The binder covers a surface of the acyl-CoA thioester hydrolase YbgC, from Spirochaetota, where a helix lies beside an exposed strand edge. In the starting model, this 73-residue minibinder paired its first strand with that edge and laid its first helix against the target's helix.

Target sequence: MHIFPVRVYYSDTDCGGIVYHARYLDFAEHARTELLREIAQRHRFDGNQSAMLNLSKTGFVVKSITIDYRKPAKLDDLLEVRTTVTSMKRFSMTLTQQVFKDEDLIADLLVKVAAIHLDTLKPQPLGDDLQKAFLGG

Starting binder: SSAEEIRRATRRALELALREFFRRNPHFDHHHGYGHLRVDIEVFLLRDSRGRLWAEVAVDVEGEVESYMYLLQ

Predicted starting complex, target first:
């Protein structure tokens, strides 16, 4: 499980100081990016996700997201995005991302990403080393 | 960097689509509603005849489905 801290700022909120729906997508995406960066550093990639993917022309692209908005978050809240890889397939993976304020579950995301060759838009296999890395190698 | 640019553009497309959905359908805004709200989003990638990359973003909230097109590249 990967934990990414997020402070809620004015730009994340509506006029009532409540984090609005679309901002949770950004929090979750940043958490996924930092998870990929950490994995790349541990597994002897150059520590730059984009350089690795650019060389192979493979992109990790969101295919679907399901979001369950359970409780509001407010200006100046300190949130945690908790990310777990819940399944791995040859060409895709599923992540559960939970947004917590302390012990309170604020939002719950189920994210499906695919590995795609960016020039052709065709699926690209996730190599065995990457699959092991995401599952806790 | 092209992979990073597409990833960032896709993230922005998802945010814009969700914002537009609630702008057009304010009765689903959970800030003023009751109970849990579940949103389903699907992304389809397309290339046009000039080679430009697009995202079609479909947003489904309680059976109300709307789709939006965004240029990624």
């Amino acid at each position: 499980m990967h934990i990414f801290p997020v402070r809620v700022y004015y730009s994340d909120t509506d006029c009532g100081g409540i984090v609005y729906h679309a901002r949770y997508l950004d929090f979750a995406e940043h958490a996924r990016t930092e998870l990929l960066r950490e994995i790349a550093q541990r597994h002897r990639f150059d520590g730059n996700q984009s350089a690795m993917l650019n060389l192979s022309k493979t992109g990790f692209v969101v295919k679907s997201i399901t979001i369950d908005y359970r409780k509001p978050a407010k200006l100046d809240d300190l949130l945690e995005v908790r990310t777990t890889v819940t399944s791995m397939k040859r060409f895709s993976m599923t992540l559960t991302q939970q947004v917590f304020k302390d012990e309170d579950l604020i939002a719950d995301l189920l994210v499906k990403v695919a590995a795609i060759h960016l020039d052709t838009l065709k699926p690209q296999p996730l190599g065995d080393d990457l699959q092991k890395a995401f599952l806790g190698g | 960097s092209s992979a990073e640019e597409i990833r960032r553009a896709t993230r922005r497309a998802l945010e814009l689509a969700l914002r537009e959905f609630f702008r057009r359908n304010p009765h689903f805004d959970h800030h003023h509603g009751y109970g849990h709200l579940r949103v389903d989003i699907e992304v389809f990638l397309l290339r046009d005849s000039r080679g430009r990359l697009w995202a079609e973003v479909a947003v489904d909230v309680e059976g109300e489905v709307e789709s939006y097109m965004y240029l990624l590249q």

Nothing here was measured at the bench: the structures were predicted, and each effect was judged from the computed interface. Every change was made to the binder, and each trial started from the best version so far, the working design.

## Trial 1: E15R

E15, on the binder's first helix, formed a salt bridge with target R23, and E15R reversed its charge. With the starting design as the baseline, predicted affinity stayed about level. The arginine found no steady partner, which suggests that the salt bridge had contributed little. The change was not kept.

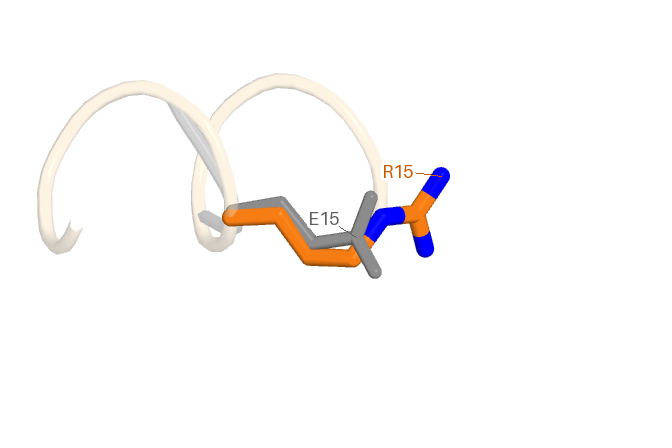
E15R, with the old binder laid onto the new pose and no target residue near enough to draw; close-ups show old side chains in gray, new ones in orange and target residues in blue. In every panel, a dashed line is a polar contact in that particular model; a bond that most other predictions lack is treated as absent in the text.

## Trial 2: L14M and V39A

Binder L14 rested against target V62, while binder V39 paired its backbone with target I67 and leaned on Y69. The L14M, V39A variant was predicted to bind far worse. It could not be placed reliably on the target, so there were no contacts to explain the loss or assign it to either change. The starting design stayed.

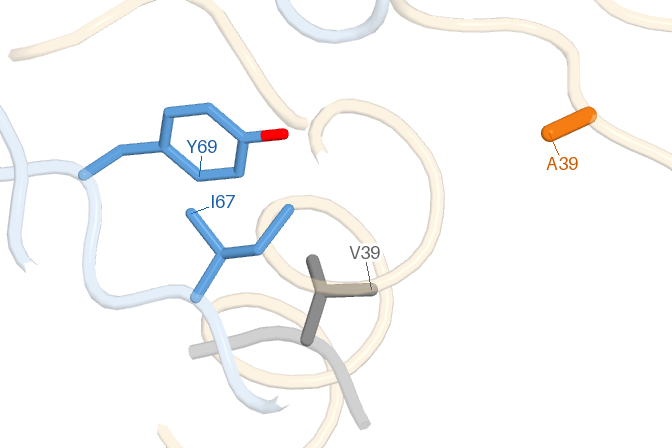
V39A beside target I67 and Y69, with the variant laid onto the earlier design's pose.

## Trial 3: E15A, D29A and V39A

Three binder residues became alanine: E15, the partner of target R23; loop residue D29, which grazed target H21; and V39, next to target I67 and Y69. Modelled engagement of the target strengthened, and this became the working design.

A15 lay lightly against target A22, L25 and D26, and A29 still grazed H21. A39 kept the backbone hydrogen bond to target I67 but gave up the packing on Y69. Removing a carboxylate near target D26 may have helped, although none of the three changes was tested alone.

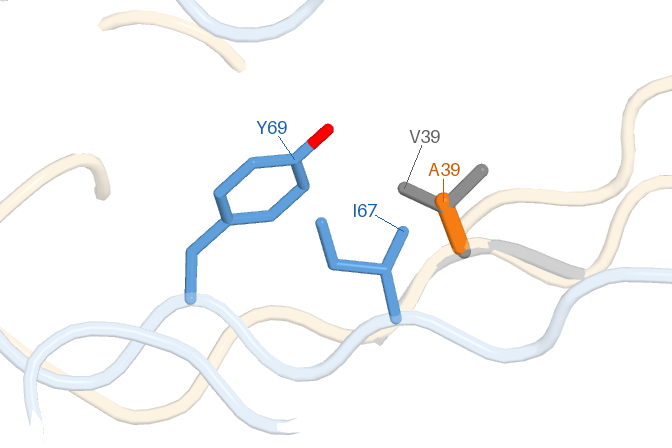
V39A with target I67 and Y69.

## Trial 4: A15K, A39L and I41Q

Binder A15 skimmed the target helix, and A39 was hydrogen bonded to the backbone of target I67. Binder I41 both paired with target I65 and packed against L25. Relative to the working design, A15K, A39L and I41Q together lowered predicted affinity sharply and were dropped.

K15 made a salt bridge with target D26 but sat near the like charge of R23. L39 packed against target I67 without the backbone bond, and Q41 held no steady contact. The pose shifted, and binder I6, H32 and L45 lost their packing too. A polar group in a hydrophobic site, along with extra bulk at position 39, plausibly upset the strand pairing.

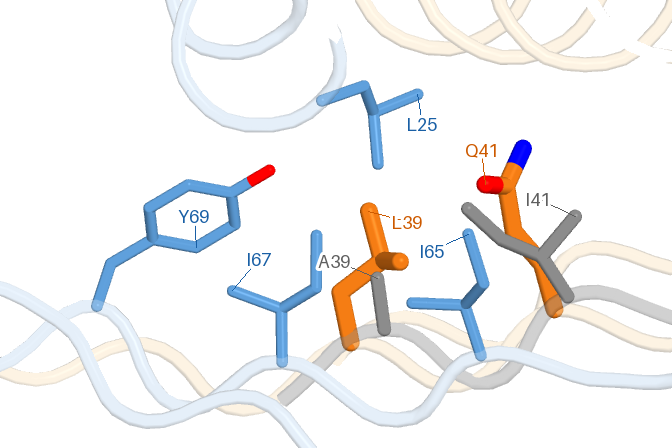
A39L and I41Q with target L25, I65, I67 and Y69.

## Trial 5: R7Q, L18V and F22Y

Along the binder helix, R7 donated a hydrogen bond to the backbone of target T58, L18 nestled among target H21, A22 and L25, and F22 lay against H21. The variant carrying R7Q, L18V and F22Y was expected to bind much worse and was set aside.

No dependable pose emerged. Valine is shorter than leucine and less suited to a helix, and tyrosine adds a hydroxyl that needs a partner, so damage to this hydrophobic patch is a reasonable guess. The lost arginine could also have mattered.

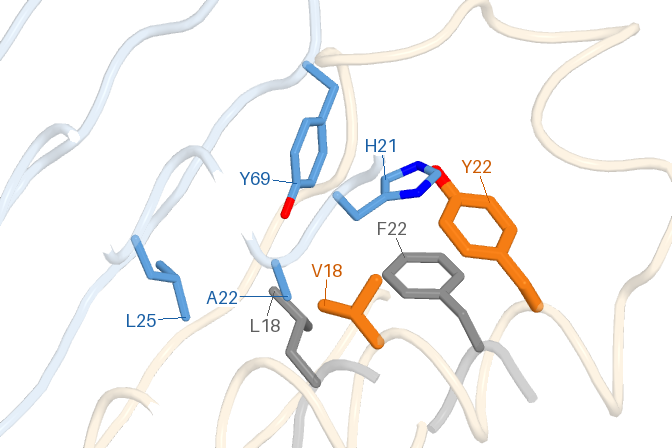
L18V and F22Y near target H21, A22, L25 and Y69, with the variant laid onto the earlier design's pose.

## Trial 6: L37F and R38N

At the start of the binder strand, L37 met target Y69 through both backbone hydrogen bonding and packing, and R38 lay across target T66. With L37F and R38N, predicted engagement waned. The binder took a different pose in which neither new residue held a steady contact. The ring may have fitted poorly beside target Y69, or the shorter asparagine may have lost useful packing. Neither was kept.

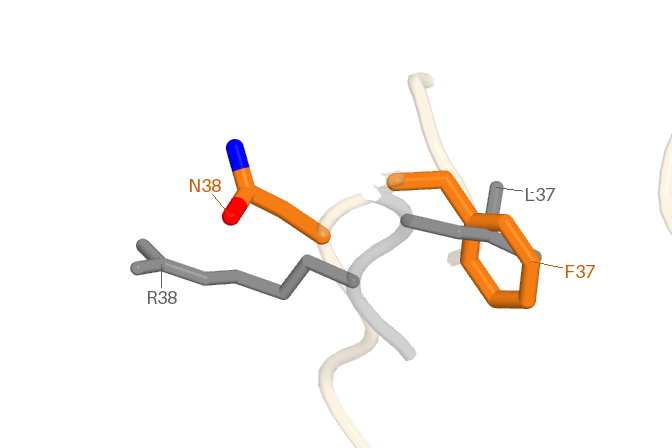
L37F and R38N, with the old binder laid onto the new pose and no target residue close enough to show.

## Trial 7: S2P and R47Y

Binder S2 brushed target L118, and binder R47 hydrogen bonded to that residue's backbone. Against the working design, S2P with R47Y cut predicted affinity heavily, and both were discarded.

Neither new residue kept a steady contact, the pose shifted, and binder I6, H32 and H36 lost their packing on target L118, H21 and D68, respectively. The arginine may have been pinning the strand's far end to the target loop, though an effect of the proline cannot be excluded.

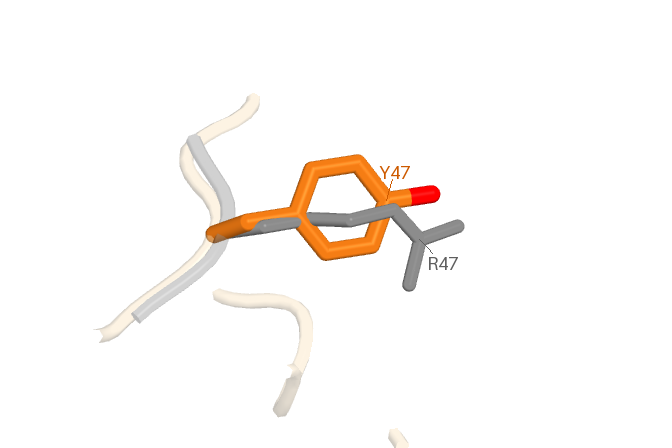
R47Y, with the old binder laid onto the new pose and no target residue within drawing range.

## Trial 8: L46F

L46F enlarged a binder strand residue that made only glancing contact with target L121. This variant was predicted to bind worse, so the working design stood. The binder adopted a different pose, with F46 making no steady contact. The loss of so light a touch does not readily explain the rearrangement.

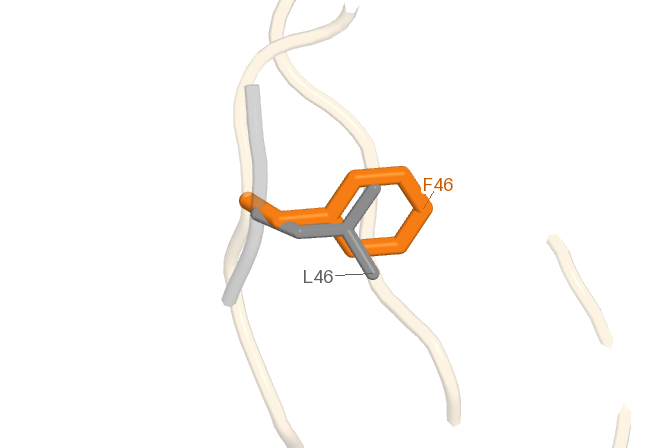
L46F, with the old binder laid onto the new pose and no target residue near enough to draw.

## Trial 9: L14M

L14M was now made alone, at the binder helix position resting on target V62. Computed engagement intensified, and the change joined the working design.

M14 kept target V62 and also reached I65, although binder H32 lost its packing on target H21. The longer, flexible side chain probably fitted this hydrophobic stretch more fully. The design now contained both changes from trial 2, so their poor showing there depended on the background, which still had E15 and D29.

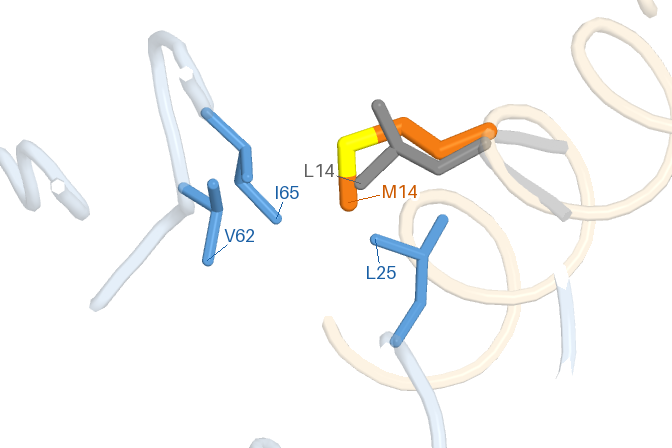
L14M with target L25, V62 and I65.

## Trial 10: D40E

Binder D40 hydrogen bonded to target T66, and D40E lengthened it by one methylene. Predicted affinity remained near that of the working design. E40 packed against target T66 in place of the hydrogen bond, and binder H36 lost its hold on target D68. Either those contacts were worth little or the new packing offset them. The aspartate stayed.

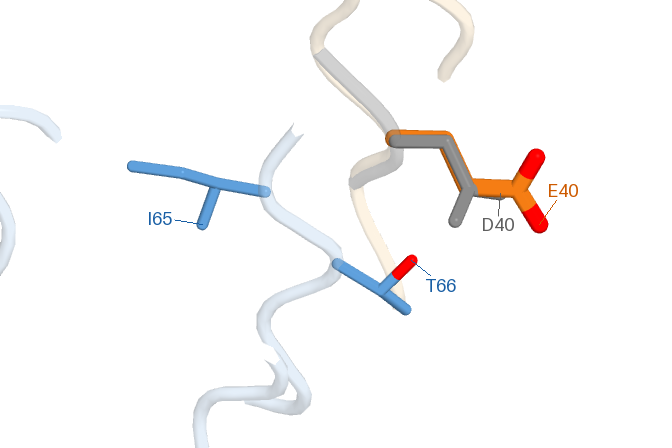
D40E with target I65 and T66.

## Trial 11: A29L and L45I

Binder A29 just reached target H21, while binder L45 packed against target V61 and L121. The A29L, L45I variant came out far worse in predicted binding and was not kept.

L29 touched H21 as lightly as before, whereas I45 retained V61 but lost L121. That points tentatively to position 45, where moving the branch closer to the backbone may have spoiled the fit.

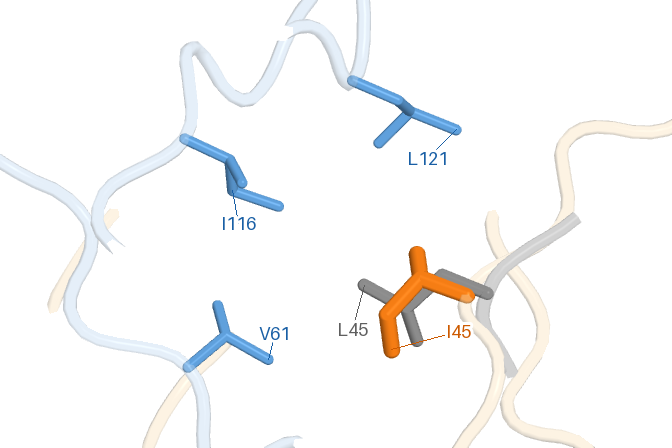
L45I with target V61, I116 and L121.

## Trial 12: A29K and L45R

The same binder positions, A29 near target H21 and L45 against target V61 and L121, next received positive charges through A29K and L45R. Modelled engagement fell steeply, and the working design was retained.

In the different pose that resulted, K29 had no steady partner and R45 only skimmed target K63. A charged group would be expected to suit the leucine's hydrophobic site poorly, but once again position 29 changed alongside it.

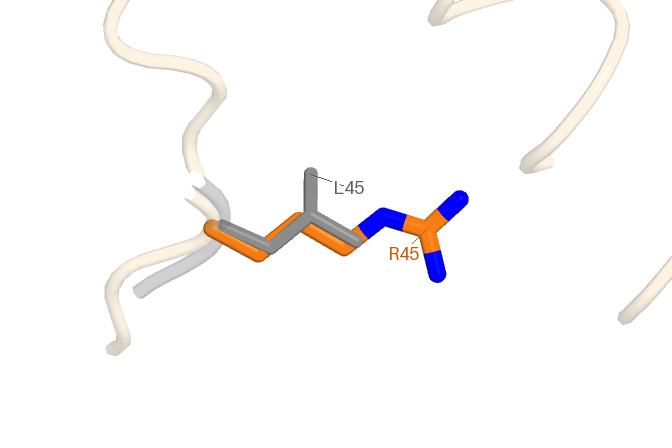
L45R, with the old binder laid onto the new pose and no target residue close enough to show.

## Trial 13: R11Y, L37W and I41V

Binder R11 formed salt bridges with target D26 and E29. On the binder strand, L37 engaged target Y69, and I41 engaged target L25 and I65. Compared with the working design, R11Y, L37W and I41V greatly reduced predicted affinity and were dropped.

There was no trustworthy pose to inspect. Large rings at positions 11 and 37 might have crowded the interface, and valine might have fallen short of target L25, but these effects cannot be separated.

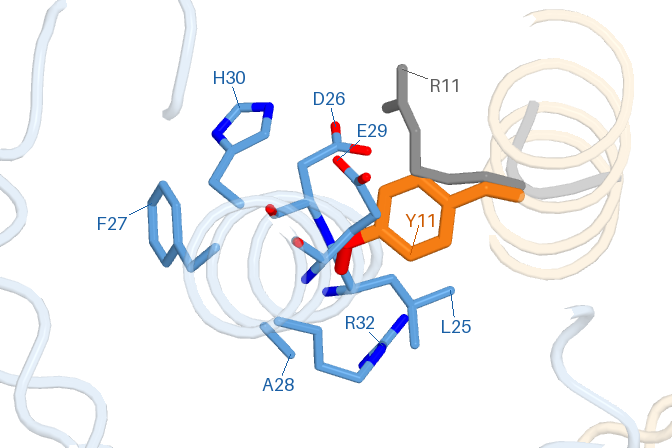
R11Y with the surrounding target residues, including L25, D26, E29 and R32.

## Trial 14: R11N, A17G and D40E

R11N replaced the arginine bridging target D26 and E29, A17G altered a helix residue with no steady target contact, and D40E again lengthened the partner of target T66. The variant was predicted to bind about as well as the working design and was not adopted.

N11 hydrogen bonded to target D26 and R32 and still packed against E29. Binder R7 gained contact with target T33, while binder R8 came near the like charge of target R37. As in trial 10, E40 packed on target T66 and binder H36 let go of target D68. Neutral hydrogen bonds could apparently stand in for the salt bridges, though gains and losses may have cancelled.

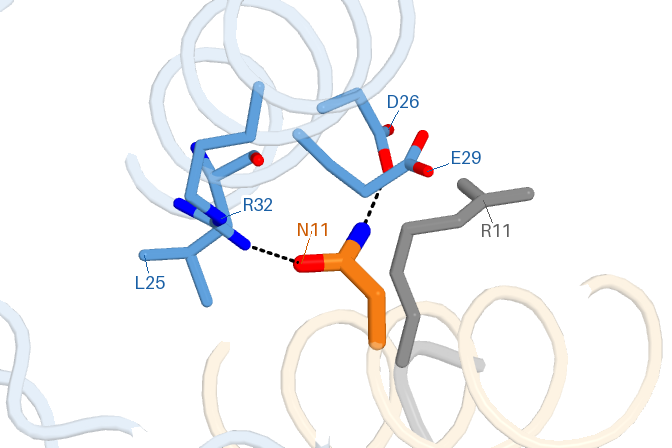
R11N with target L25, D26, E29 and R32.

## Trial 15: T10F and M14L

Binder T10 lightly touched target V61 and V62, and binder M14 packed against target V62 and I65. With T10F and the reversion M14L, predicted engagement weakened greatly, and neither was kept.

Neither new residue made a steady contact, and binder I6 and H36 lost their contacts with target L118 and D68, respectively. The reversion presumably surrendered the gain of trial 9, but leucine had packed here in earlier designs. The wider disruption therefore suggests too little room for phenylalanine at position 10.

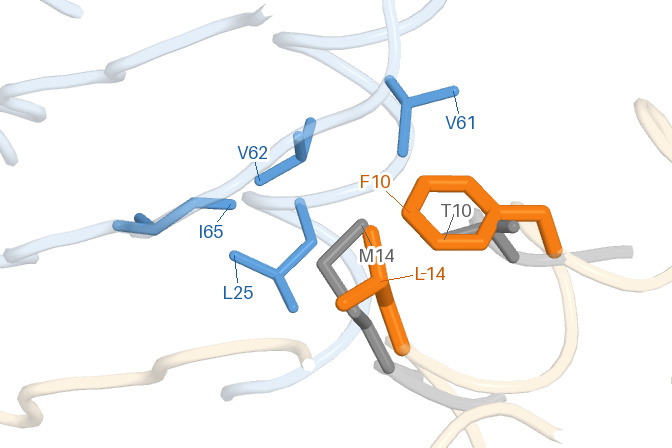
M14L and T10F with target L25, V61, V62 and I65.

## Trial 16: R11N and L46F

R11N again replaced the binder's salt-bridging partner of target D26 and E29, this time with L46F at the position grazing target L121. With the working design as the baseline, the pair raised predicted affinity and was carried forward.

N11 hydrogen bonded to target D26 and packed against E29, while F46 only brushed target L121. These contacts do not clearly account for the gain. R11N had been part of a neutral combination, and L46F alone had been unfavorable before M14 arrived, so the benefit seems to depend on context and cannot be assigned to either.

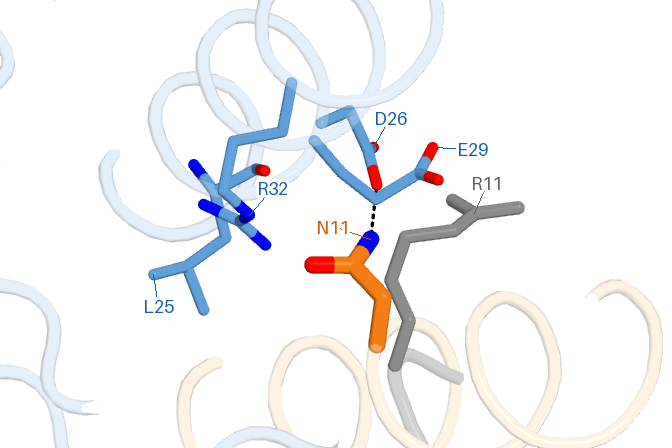
R11N beside target L25, D26, E29 and R32.

## The final design and what the target wants

The design from trial 16 was the best overall, carrying R11N, L14M, E15A, D29A, V39A and L46F. Its interface was modelled with confidence, and its predicted binding was far better than that of the starting design.

Final binder: SSAEEIRRATNRAMALALREFFRRNPHFAHHHGYGHLRADIEVFLFRDSRGRLWAEVAVDVEGEVESYMYLLQ

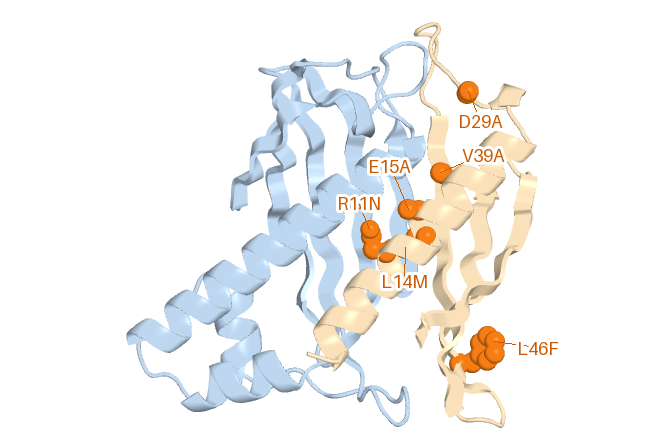
The whole final complex, with the target in pale blue, the binder in pale orange and the side chains that differ from the start as orange spheres.

The predictions favor a binder strand that pairs with the target's exposed edge, with binder positions 37, 39, 41 and 43 bonded to the backbone of target Y69, I67, I65 and K63. Alanine sufficed at 39 in the final background. The favored packing came from aliphatic side chains: binder L37 on target Y69, I41 on target L25 and L45 on target V61. At the far end, binder R47 bonded to the backbone of target L118 and D119.

On the binder helix, the predictions favor methionine at 14, reaching target V62 and I65, which was the only gain traced to a single change. They also support keeping L18 and F22 against the target helix. The original salt bridges appeared dispensable, with a neutral hydrogen-bonding side chain serving at 11 and alanine at 15.

The predictions argue against bulky rings at binder positions 10 and 37, polar or charged replacements at 41 and 45, and shortening or rebranching the side chains at 18, 41 and 45. Those warnings come from changes made in groups, so they are provisional, and any change is best judged again in the background that will carry it.